Client: A phenylalanine on one helix of the target, a response regulatory domain-containing protein, lies at the heart of this nanobody's site. What surrounds it?

The target sequence: MKSVLLIEDDKLISSLVRFRLNKEGYHVTTVEDGIQGLDAIENGHHDLIITDVMIPYKNGIEIINHSKKINPKIPVIVLSSLGEEEATVIKAFEMGASDFIPKPFNPNELSVRVNRLLRH

The starting nanobody: EVQLVESGGGLVQPGGSLTLSCAASGFSISDYGMAWYRQAPGKKRELVAYILVSGSAGYMKSVKGRFTISRDNAKNSVYLQMNSLRAEDTAVYYCAARDLTGVDFYWGQGTLVTVSS

Predicted structure:
Amino acid sequence: MKSVLLIEDDKLISSLVRFRLNKEGYHVTTVEDGIQGLDAIENGHHDLIITDVMIPYKNGIEIINHSKKINPKIPVIVLSSLGEEEATVIKAFEMGASDFIPKPFNPNELSVRVNRLLRH
Amino acid sequence: EVQLVESGGGLVQPGGSLTLSCAASGFSISDYGMAWYRQAPGKKRELVAYILVSGSAGYMKSVKGRFTISRDNAKNSVYLQMNSLRAEDTAVYYCAARDLTGVDFYWGQGTLVTVSS
Repeated sequence: MKSVLLIEDDKLISSLVRFRLNKEGYHVTTVEDGIQGLDAIENGHHDLIITDVMIPYKNGIEIINHSKKINPKIPVIVLSSLGEEEATVIKAFEMGASDFIPKPFNPNELSVRVNRLLRH
Repeated sequence: EVQLVESGGGLVQPGGSLTLSCAASGFSISDYGMAWYRQAPGKKRELVAYILVSGSAGYMKSVKGRFTISRDNAKNSVYLQMNSLRAEDTAVYYCAARDLTGVDFYWGQGTLVTVSS
């Protein structure tokens, strides 16, 4: 069973993602801030990371950077708001973000992108 | 074998336009994030624009509003439309493909763009 780490402080978004990915057969671990996110990356095993850019205490750039230090090949999907700072999104791309999904998003589209990254 | 081949570079006057093309072979770009980088003499290579698998695009601040990146998955090609060119845009432009993990890059050979009066 493939494991997904979701780093998202919005409970409605995290419930939606968990529900949809659980239906696809994925195990989803959810944390609500960047400190918990870094701890989960350090001390857990996950096959894919989904992170919001704007999360409490640490941002998604720091999540990508730490994730790639631990496992350079781990796919990272970034959830971003429309109109998010372009410098931030460019930086996330350069740090190795695998995909960006703008909020609000369609759960079906999220699952398609997760499936694509985990099948390779 | 994986190849990215850029074309469309050349000499253009300030205020002019060029379209760069990047044709991929040996792999399908439909599963890759694509990007244009540039390197001016004596400068570090820098990201100019990217376009994700989703079609979402981003640009460096100095080219936003002037450059447009696009992809055509059916033609296995990526394009950079460059308008309102300035002397500062003079560089070798490289097409790049980043794999699904974000670790490996495939690079083209580059095409020279010279903006000179």

Consultant: That is target Phe93, numbering each chain sequentially rather than by antibody convention. Binder Ala35, Leu47, Tyr50, Leu52 and Arg98 gather around it, while binder Lys64 forms a salt bridge with target Glu86. Every structure and binding verdict here comes from computation, not experiment. Each trial is compared with the reference, the best design so far.

Client: Binder Leu52 in CDR2 rests against target Phe93 and Phe100, and Val103 in CDR3 against target Pro72 and Lys73. Does L52Y/V103W raise predicted binding?

Consultant: It doesn't; predicted binding is flat, so the reference stays. Tyr52 adds a hydrogen bond to the target's Phe93 backbone, while Trp103 loses target Lys73. Gains and losses may cancel.

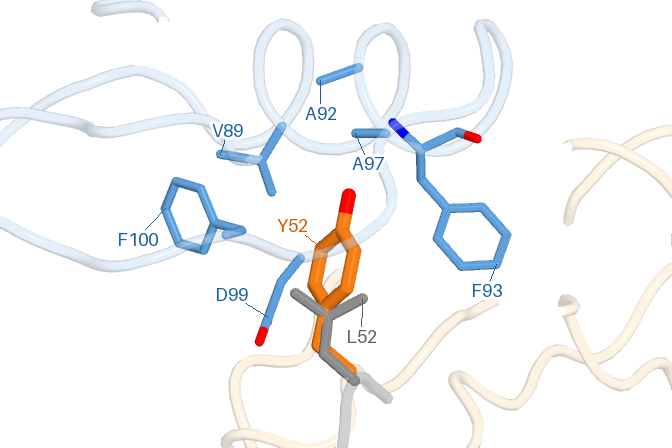
L52Y near target Phe93, Asp99 and Phe100, with the old side chain gray, the new one orange and target residues blue. The close-ups each come from a single predicted structure, whose polar contacts are dashed; the text counts only contacts that most of the models share.

Client: Binder Tyr59 in CDR2 only grazes target Glu86 and Ile90. True or false: Y59W and the reference should bind about equally?

Consultant: True, as modelled. Tryptophan grazes the same residues, so this position probably lies too near the edge for a larger ring to matter.

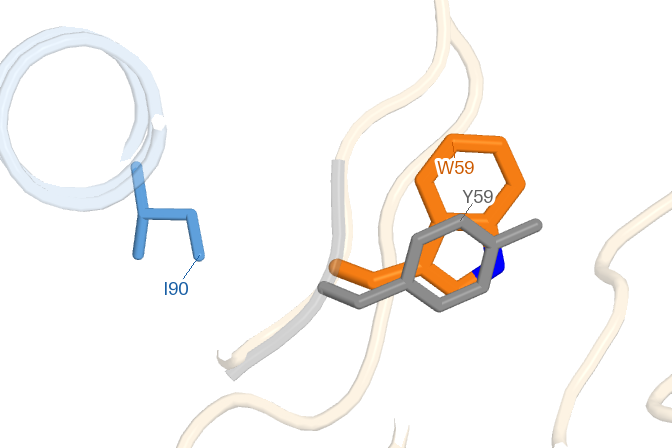
Y59W beside target Ile90.

Client: In CDR3, Arg98 hydrogen-bonds to the target backbone at Phe93 and Ala97 and leans on Phe93 and Gly96. Binder Gly102 skims that same glycine. Would R98Y/G102Y hurt the grip?

Consultant: Yes, predicted binding weakens, and the variant cannot be placed reliably. Tyrosine may fail to replace arginine's hydrogen bonds, or crowd the space glycine leaves open.

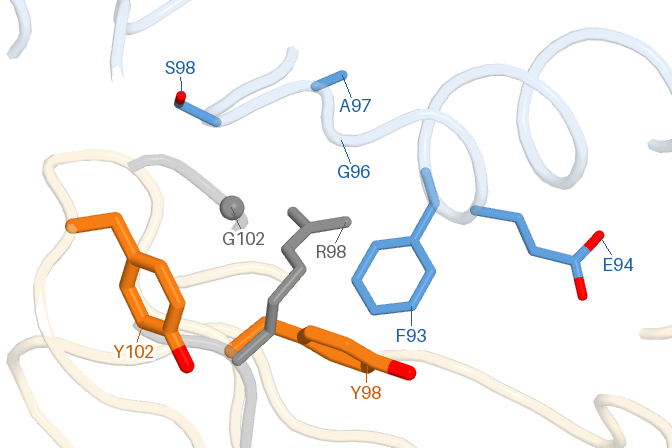
R98Y/G102Y laid onto the earlier design's pose, near target Phe93, Gly96 and Ala97.

Client: Binder Ser54 in CDR2 brushes target Asp99, Phe100 and Arg113, while Asp104 in CDR3 makes no lasting contact. Say whether S54F/D104E raises binding.

Consultant: It does in the predictions, and becomes the reference. Phe54 lies against target Arg113 and Arg116, while Glu104 stays unengaged. Target Arg116 also gains a salt bridge with binder Asp31 and a hydrogen bond with the backbone of binder Ser30. Aromatic rings stack well against arginine, a plausible explanation, though neither change is tested alone.

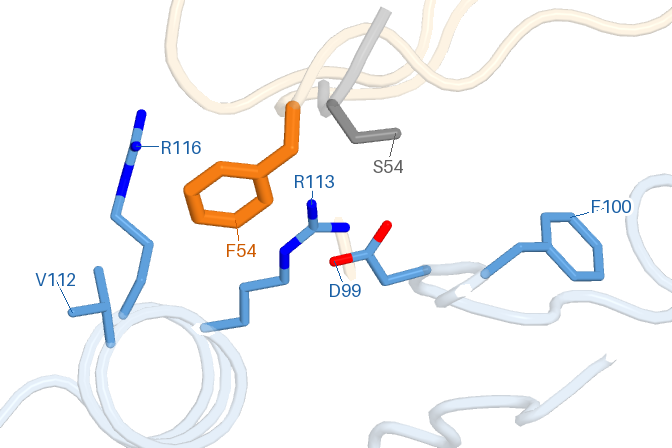
S54F among target Asp99, Phe100, Arg113 and Arg116.

Client: F54E/R98A replaces both that ring against the target's arginines and the binder arginine bonded to the target backbone. The variant matches the reference: true or false?

Consultant: False; it is predicted to bind far worse, with no dependable structure. Either loss could be responsible.

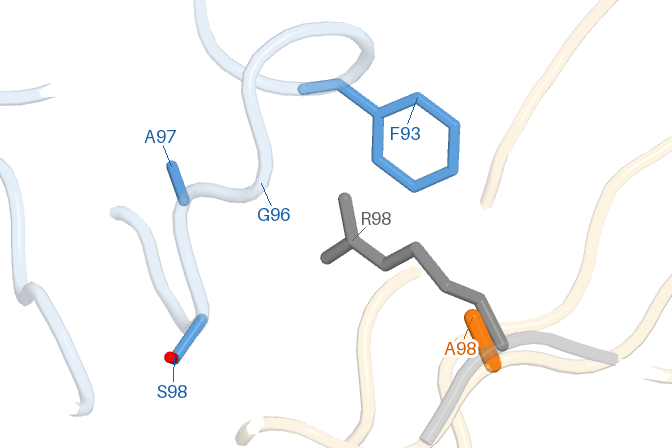
R98A laid onto the earlier design's pose, near target Phe93, Gly96 and Ala97.

Client: Binder Tyr50 in CDR2 covers target Val89, Ile90, Phe93 and Phe100; binder Leu52 meets target Phe93, Asp99 and Phe100. Would Y50W/L52G loosen the hold?

Consultant: Yes, computed binding is weaker, and the new contacts are uncertain. Tryptophan may overfill this hydrophobic patch, or glycine may leave a gap over it.

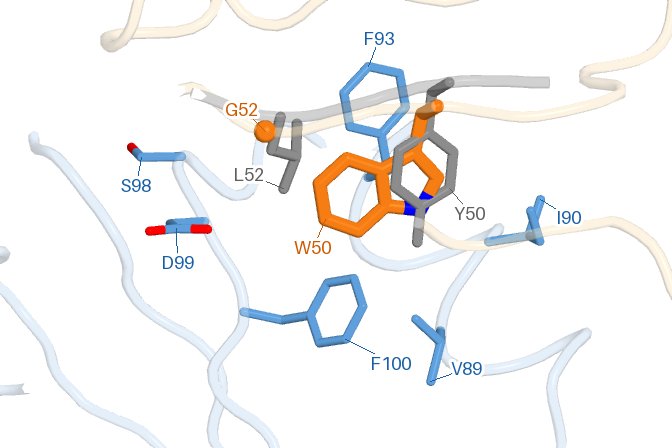
Y50W/L52G near target Val89, Ile90, Phe93 and Phe100.

Client: The backbone of Ser30 in CDR1 hydrogen-bonds to target Arg116. Leu100 in CDR3 touches target Leu117 and bonds through its backbone to target Ser98. Does S30I/L100I improve binding?

Consultant: It doesn't; predicted binding is level, and neither change is kept. Ile100 preserves both contacts, as suits a similar hydrophobic side chain. Ile30 loses the hydrogen bond and only skims target Arg116, apparently at little net cost.

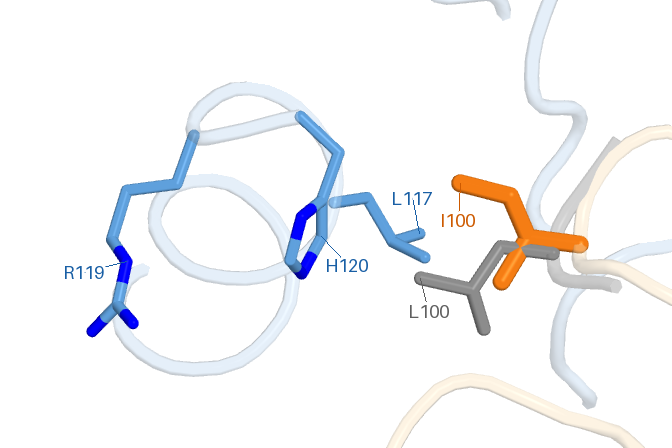
L100I beside target Leu117, Arg119 and His120.

Client: Binder Gly58 in CDR2 lightly touches target Ile90, as binder Gly102 does target Gly96. Is it true that G58H/G102A binds about as well as the reference?

Consultant: No, it is predicted to bind far worse, and no trustworthy arrangement emerges. Such faint contacts don't explain the drop. Perhaps one position needs glycine's small size or backbone freedom.

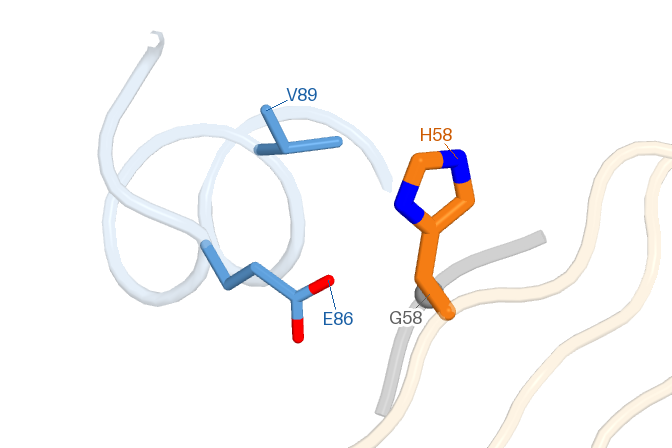
G58H near target Glu86 and Val89.

Client: Binder Ser30 has its backbone bond to target Arg116, and Ser56 in CDR2 just reaches target Phe100. Would S30D/S56L hurt the grip?

Consultant: Yes, it is expected to weaken binding. An aspartate near arginine sounds attractive, but with the variant's placement uncertain, the cause stays open.

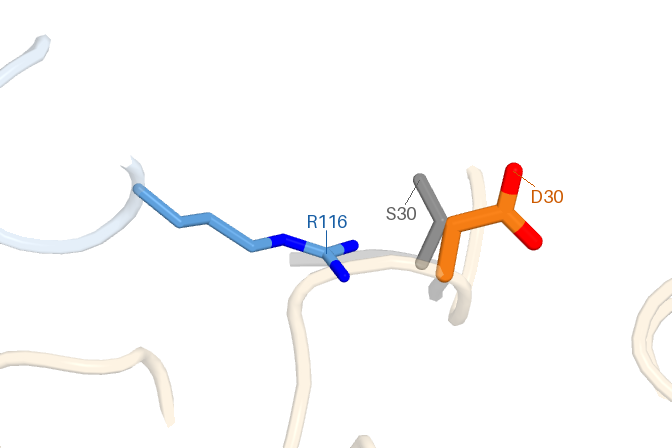
S30D beside target Arg116.

Client: Binder Phe54 lies against target Arg113 and Arg116. Say whether F54E alone raises binding.

Consultant: It doesn't; predicted binding falls sharply, with no settled structure. These arginines seem to favor a broad ring over an opposite charge. This change alone could also account for the F54E/R98A result.

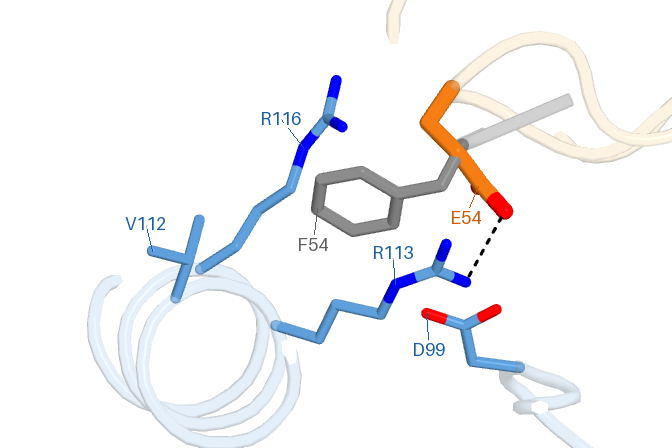
F54E among target Asp99, Val112, Arg113 and Arg116.

Client: Binder Gly33 in CDR1 has no consistent contact with the target. True or false: G33Q and the reference bind about equally?

Consultant: False; G33Q is predicted to bind better and becomes the reference. Gln33 rests on target Phe93 and hydrogen-bonds to the target backbone at Ala97 and Ser98. It probably fills unused space while its amide satisfies exposed backbone groups.

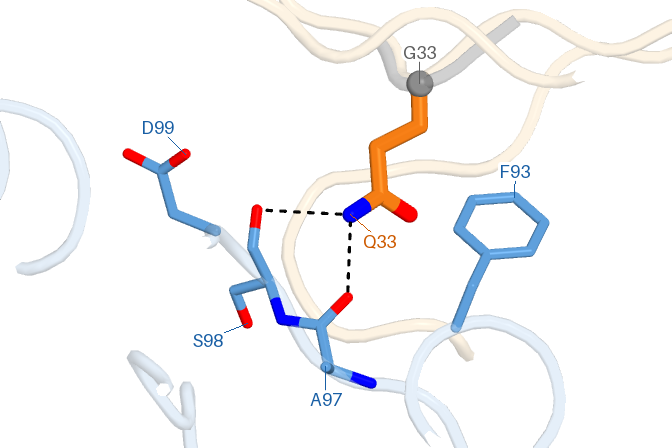
G33Q near target Phe93, Ala97 and Ser98.

Client: Binder Gly58 now grazes target Glu86 and Ile90, and binder Arg98 still bonds to the target backbone at Phe93 and Ala97. Would G58Y/R98L weaken the hold?

Consultant: Yes, severely, according to the prediction, which offers no reliable contacts. Leucine's side chain cannot make those hydrogen bonds, and tyrosine may not fit where glycine does.

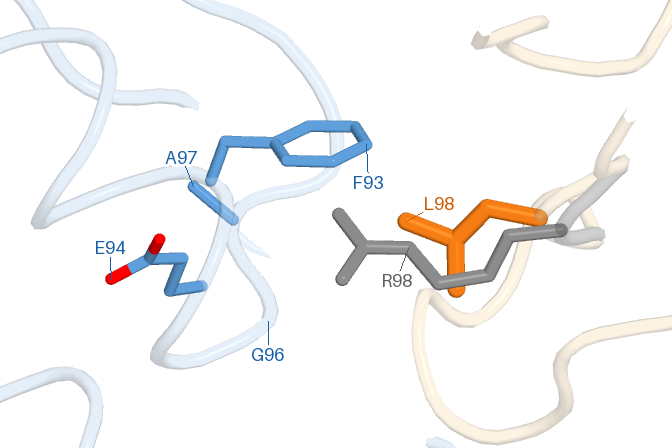
R98L near target Phe93, Glu94, Gly96 and Ala97.

Client: Binder Asp31 pairs with target Arg116 and touches target His120, while binder Arg98 holds the same backbone. Does D31Q/R98H strengthen binding?

Consultant: It doesn't; modelled binding is far weaker and the geometry unresolved. Glutamine lacks the charge for a salt bridge, and histidine lacks arginine's reach, so either may contribute.

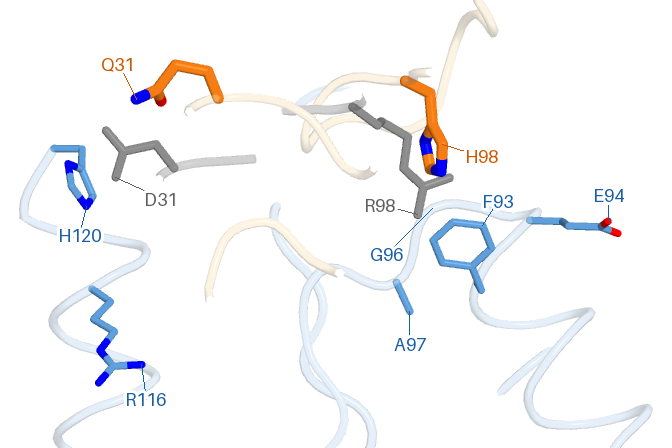
D31Q/R98H with target Phe93, Ala97, Arg116 and His120.

Client: Binder Tyr50 now contacts target Ile90, Phe93 and Phe100. Binder Leu100 still touches target Leu117 and bonds to target Ser98. Y50F/L100I binds about like the reference: true or false?

Consultant: False; it binds better in the predictions and becomes the reference. Phe50 keeps its neighbors and adds target Val89, and binder Phe105 reaches target Phe93. Ile100 retains its packing but loses the backbone bond, and binder Val103 leaves target Pro72. Shedding a hydroxyl may suit the hydrophobic patch. The flat S30I/L100I trial points toward Y50F, without isolating it.

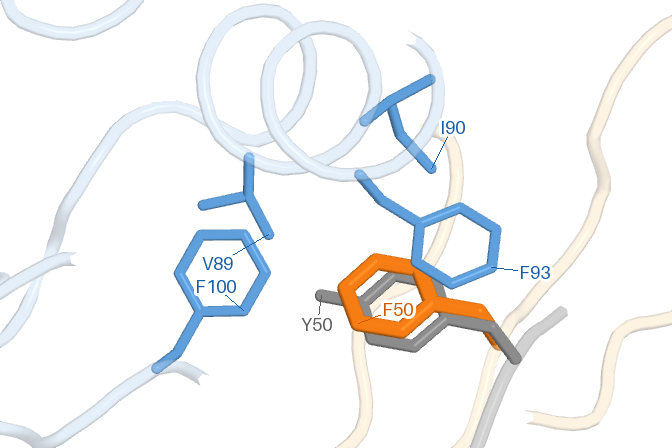
Y50F among target Val89, Ile90, Phe93 and Phe100.

Client: Binder Phe54 sits against target Arg113 and Arg116; binder Arg98 touches target Phe93 and bonds to its backbone. Would F54Y/R98F hurt the grip?

Consultant: Yes, predicted binding drops steeply, leaving no credible placement. Losing arginine's hydrogen bond is a plausible cause, but the added hydroxyl on Tyr54 cannot be cleared.

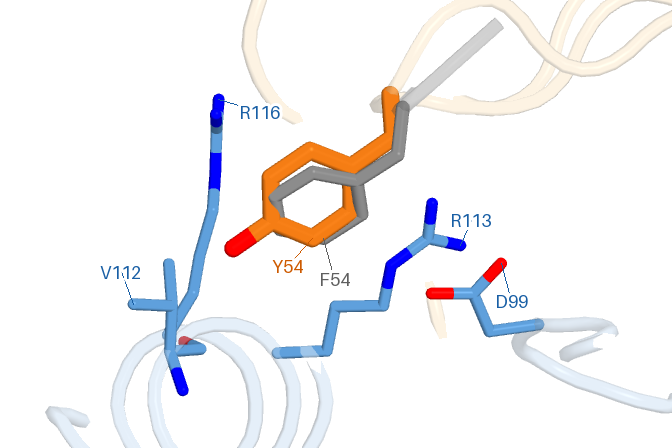
F54Y near target Asp99, Val112, Arg113 and Arg116.

Client: Binder Leu52 meets target Phe93, Asp99 and Phe100, and binder Phe54 meets the same arginines. Say whether L52F/F54E raises binding.

Consultant: It doesn't; computed binding is far lower. Phe52 adds target Ser98, and Glu54 touches both arginines, even forming a salt bridge with target Arg116. However, binder Ser30 loses its bond to that arginine, and framework Leu47 loses target Ile90 and Glu94. A charge pair seemingly cannot replace the ring, though Phe52 may share the blame.

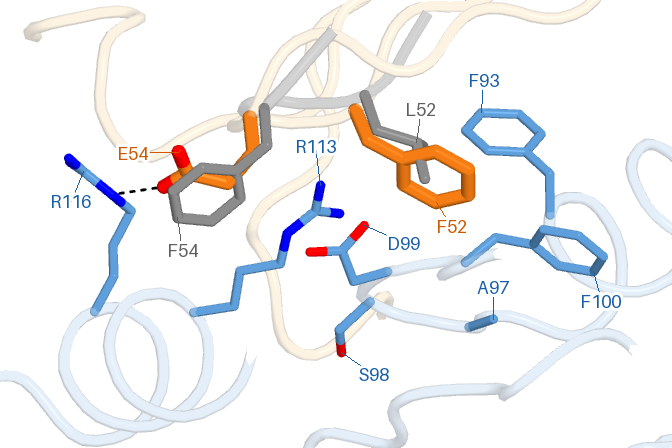
L52F/F54E with target Phe93, Ser98, Phe100, Arg113 and Arg116.

Client: Which design comes out best?

Consultant: The one carrying G33Q/Y50F/S54F/L100I/D104E. It is predicted to bind far better than the start, with moderate confidence in its modelled interface.

Its sequence: EVQLVESGGGLVQPGGSLTLSCAASGFSISDYQMAWYRQAPGKKRELVAFILVFGSAGYMKSVKGRFTISRDNAKNSVYLQMNSLRAEDTAVYYCAARDITGVEFYWGQGTLVTVSS

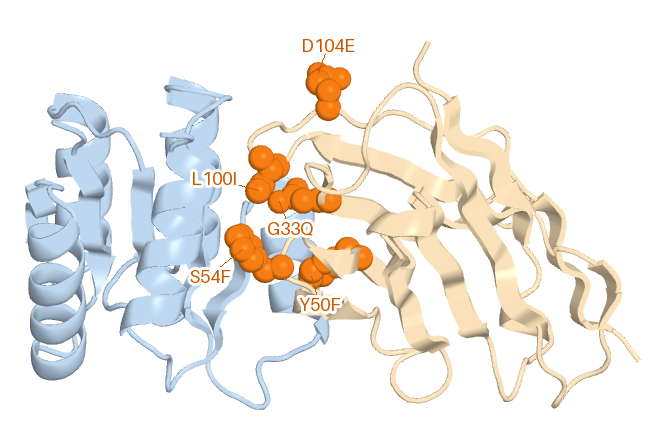
The whole final complex, with the target pale blue, the binder pale orange and side chains that differ from the start as orange spheres.

Client: So what does this target want from a binder?

Consultant: The predictions favor hydrophobic cover over target Phe93 and nearby Val89, Ile90 and Phe100, supplied by binder Ala35, Leu47, Phe50, Leu52 and Phe105. Beside that patch, they favor long hydrogen-bonding side chains, binder Gln33 and Arg98, that reach the target backbone. Target Arg113 and Arg116 appear to suit phenylalanine at binder position 54, with binder Asp31 supplying a salt bridge. Leucine or isoleucine at binder position 100 covers target Leu117, and framework Tyr37 and Lys64 give polar partners to target Glu94 and Glu86.

The clearest thing to avoid is glutamate at binder position 54. Predicted binding also falls whenever binder Arg98 is replaced or binder Gly58 or Gly102 is enlarged, and with Y50W/L52G and S30D/S56L. Those changes all come in pairs, so the case against any one of them is less certain.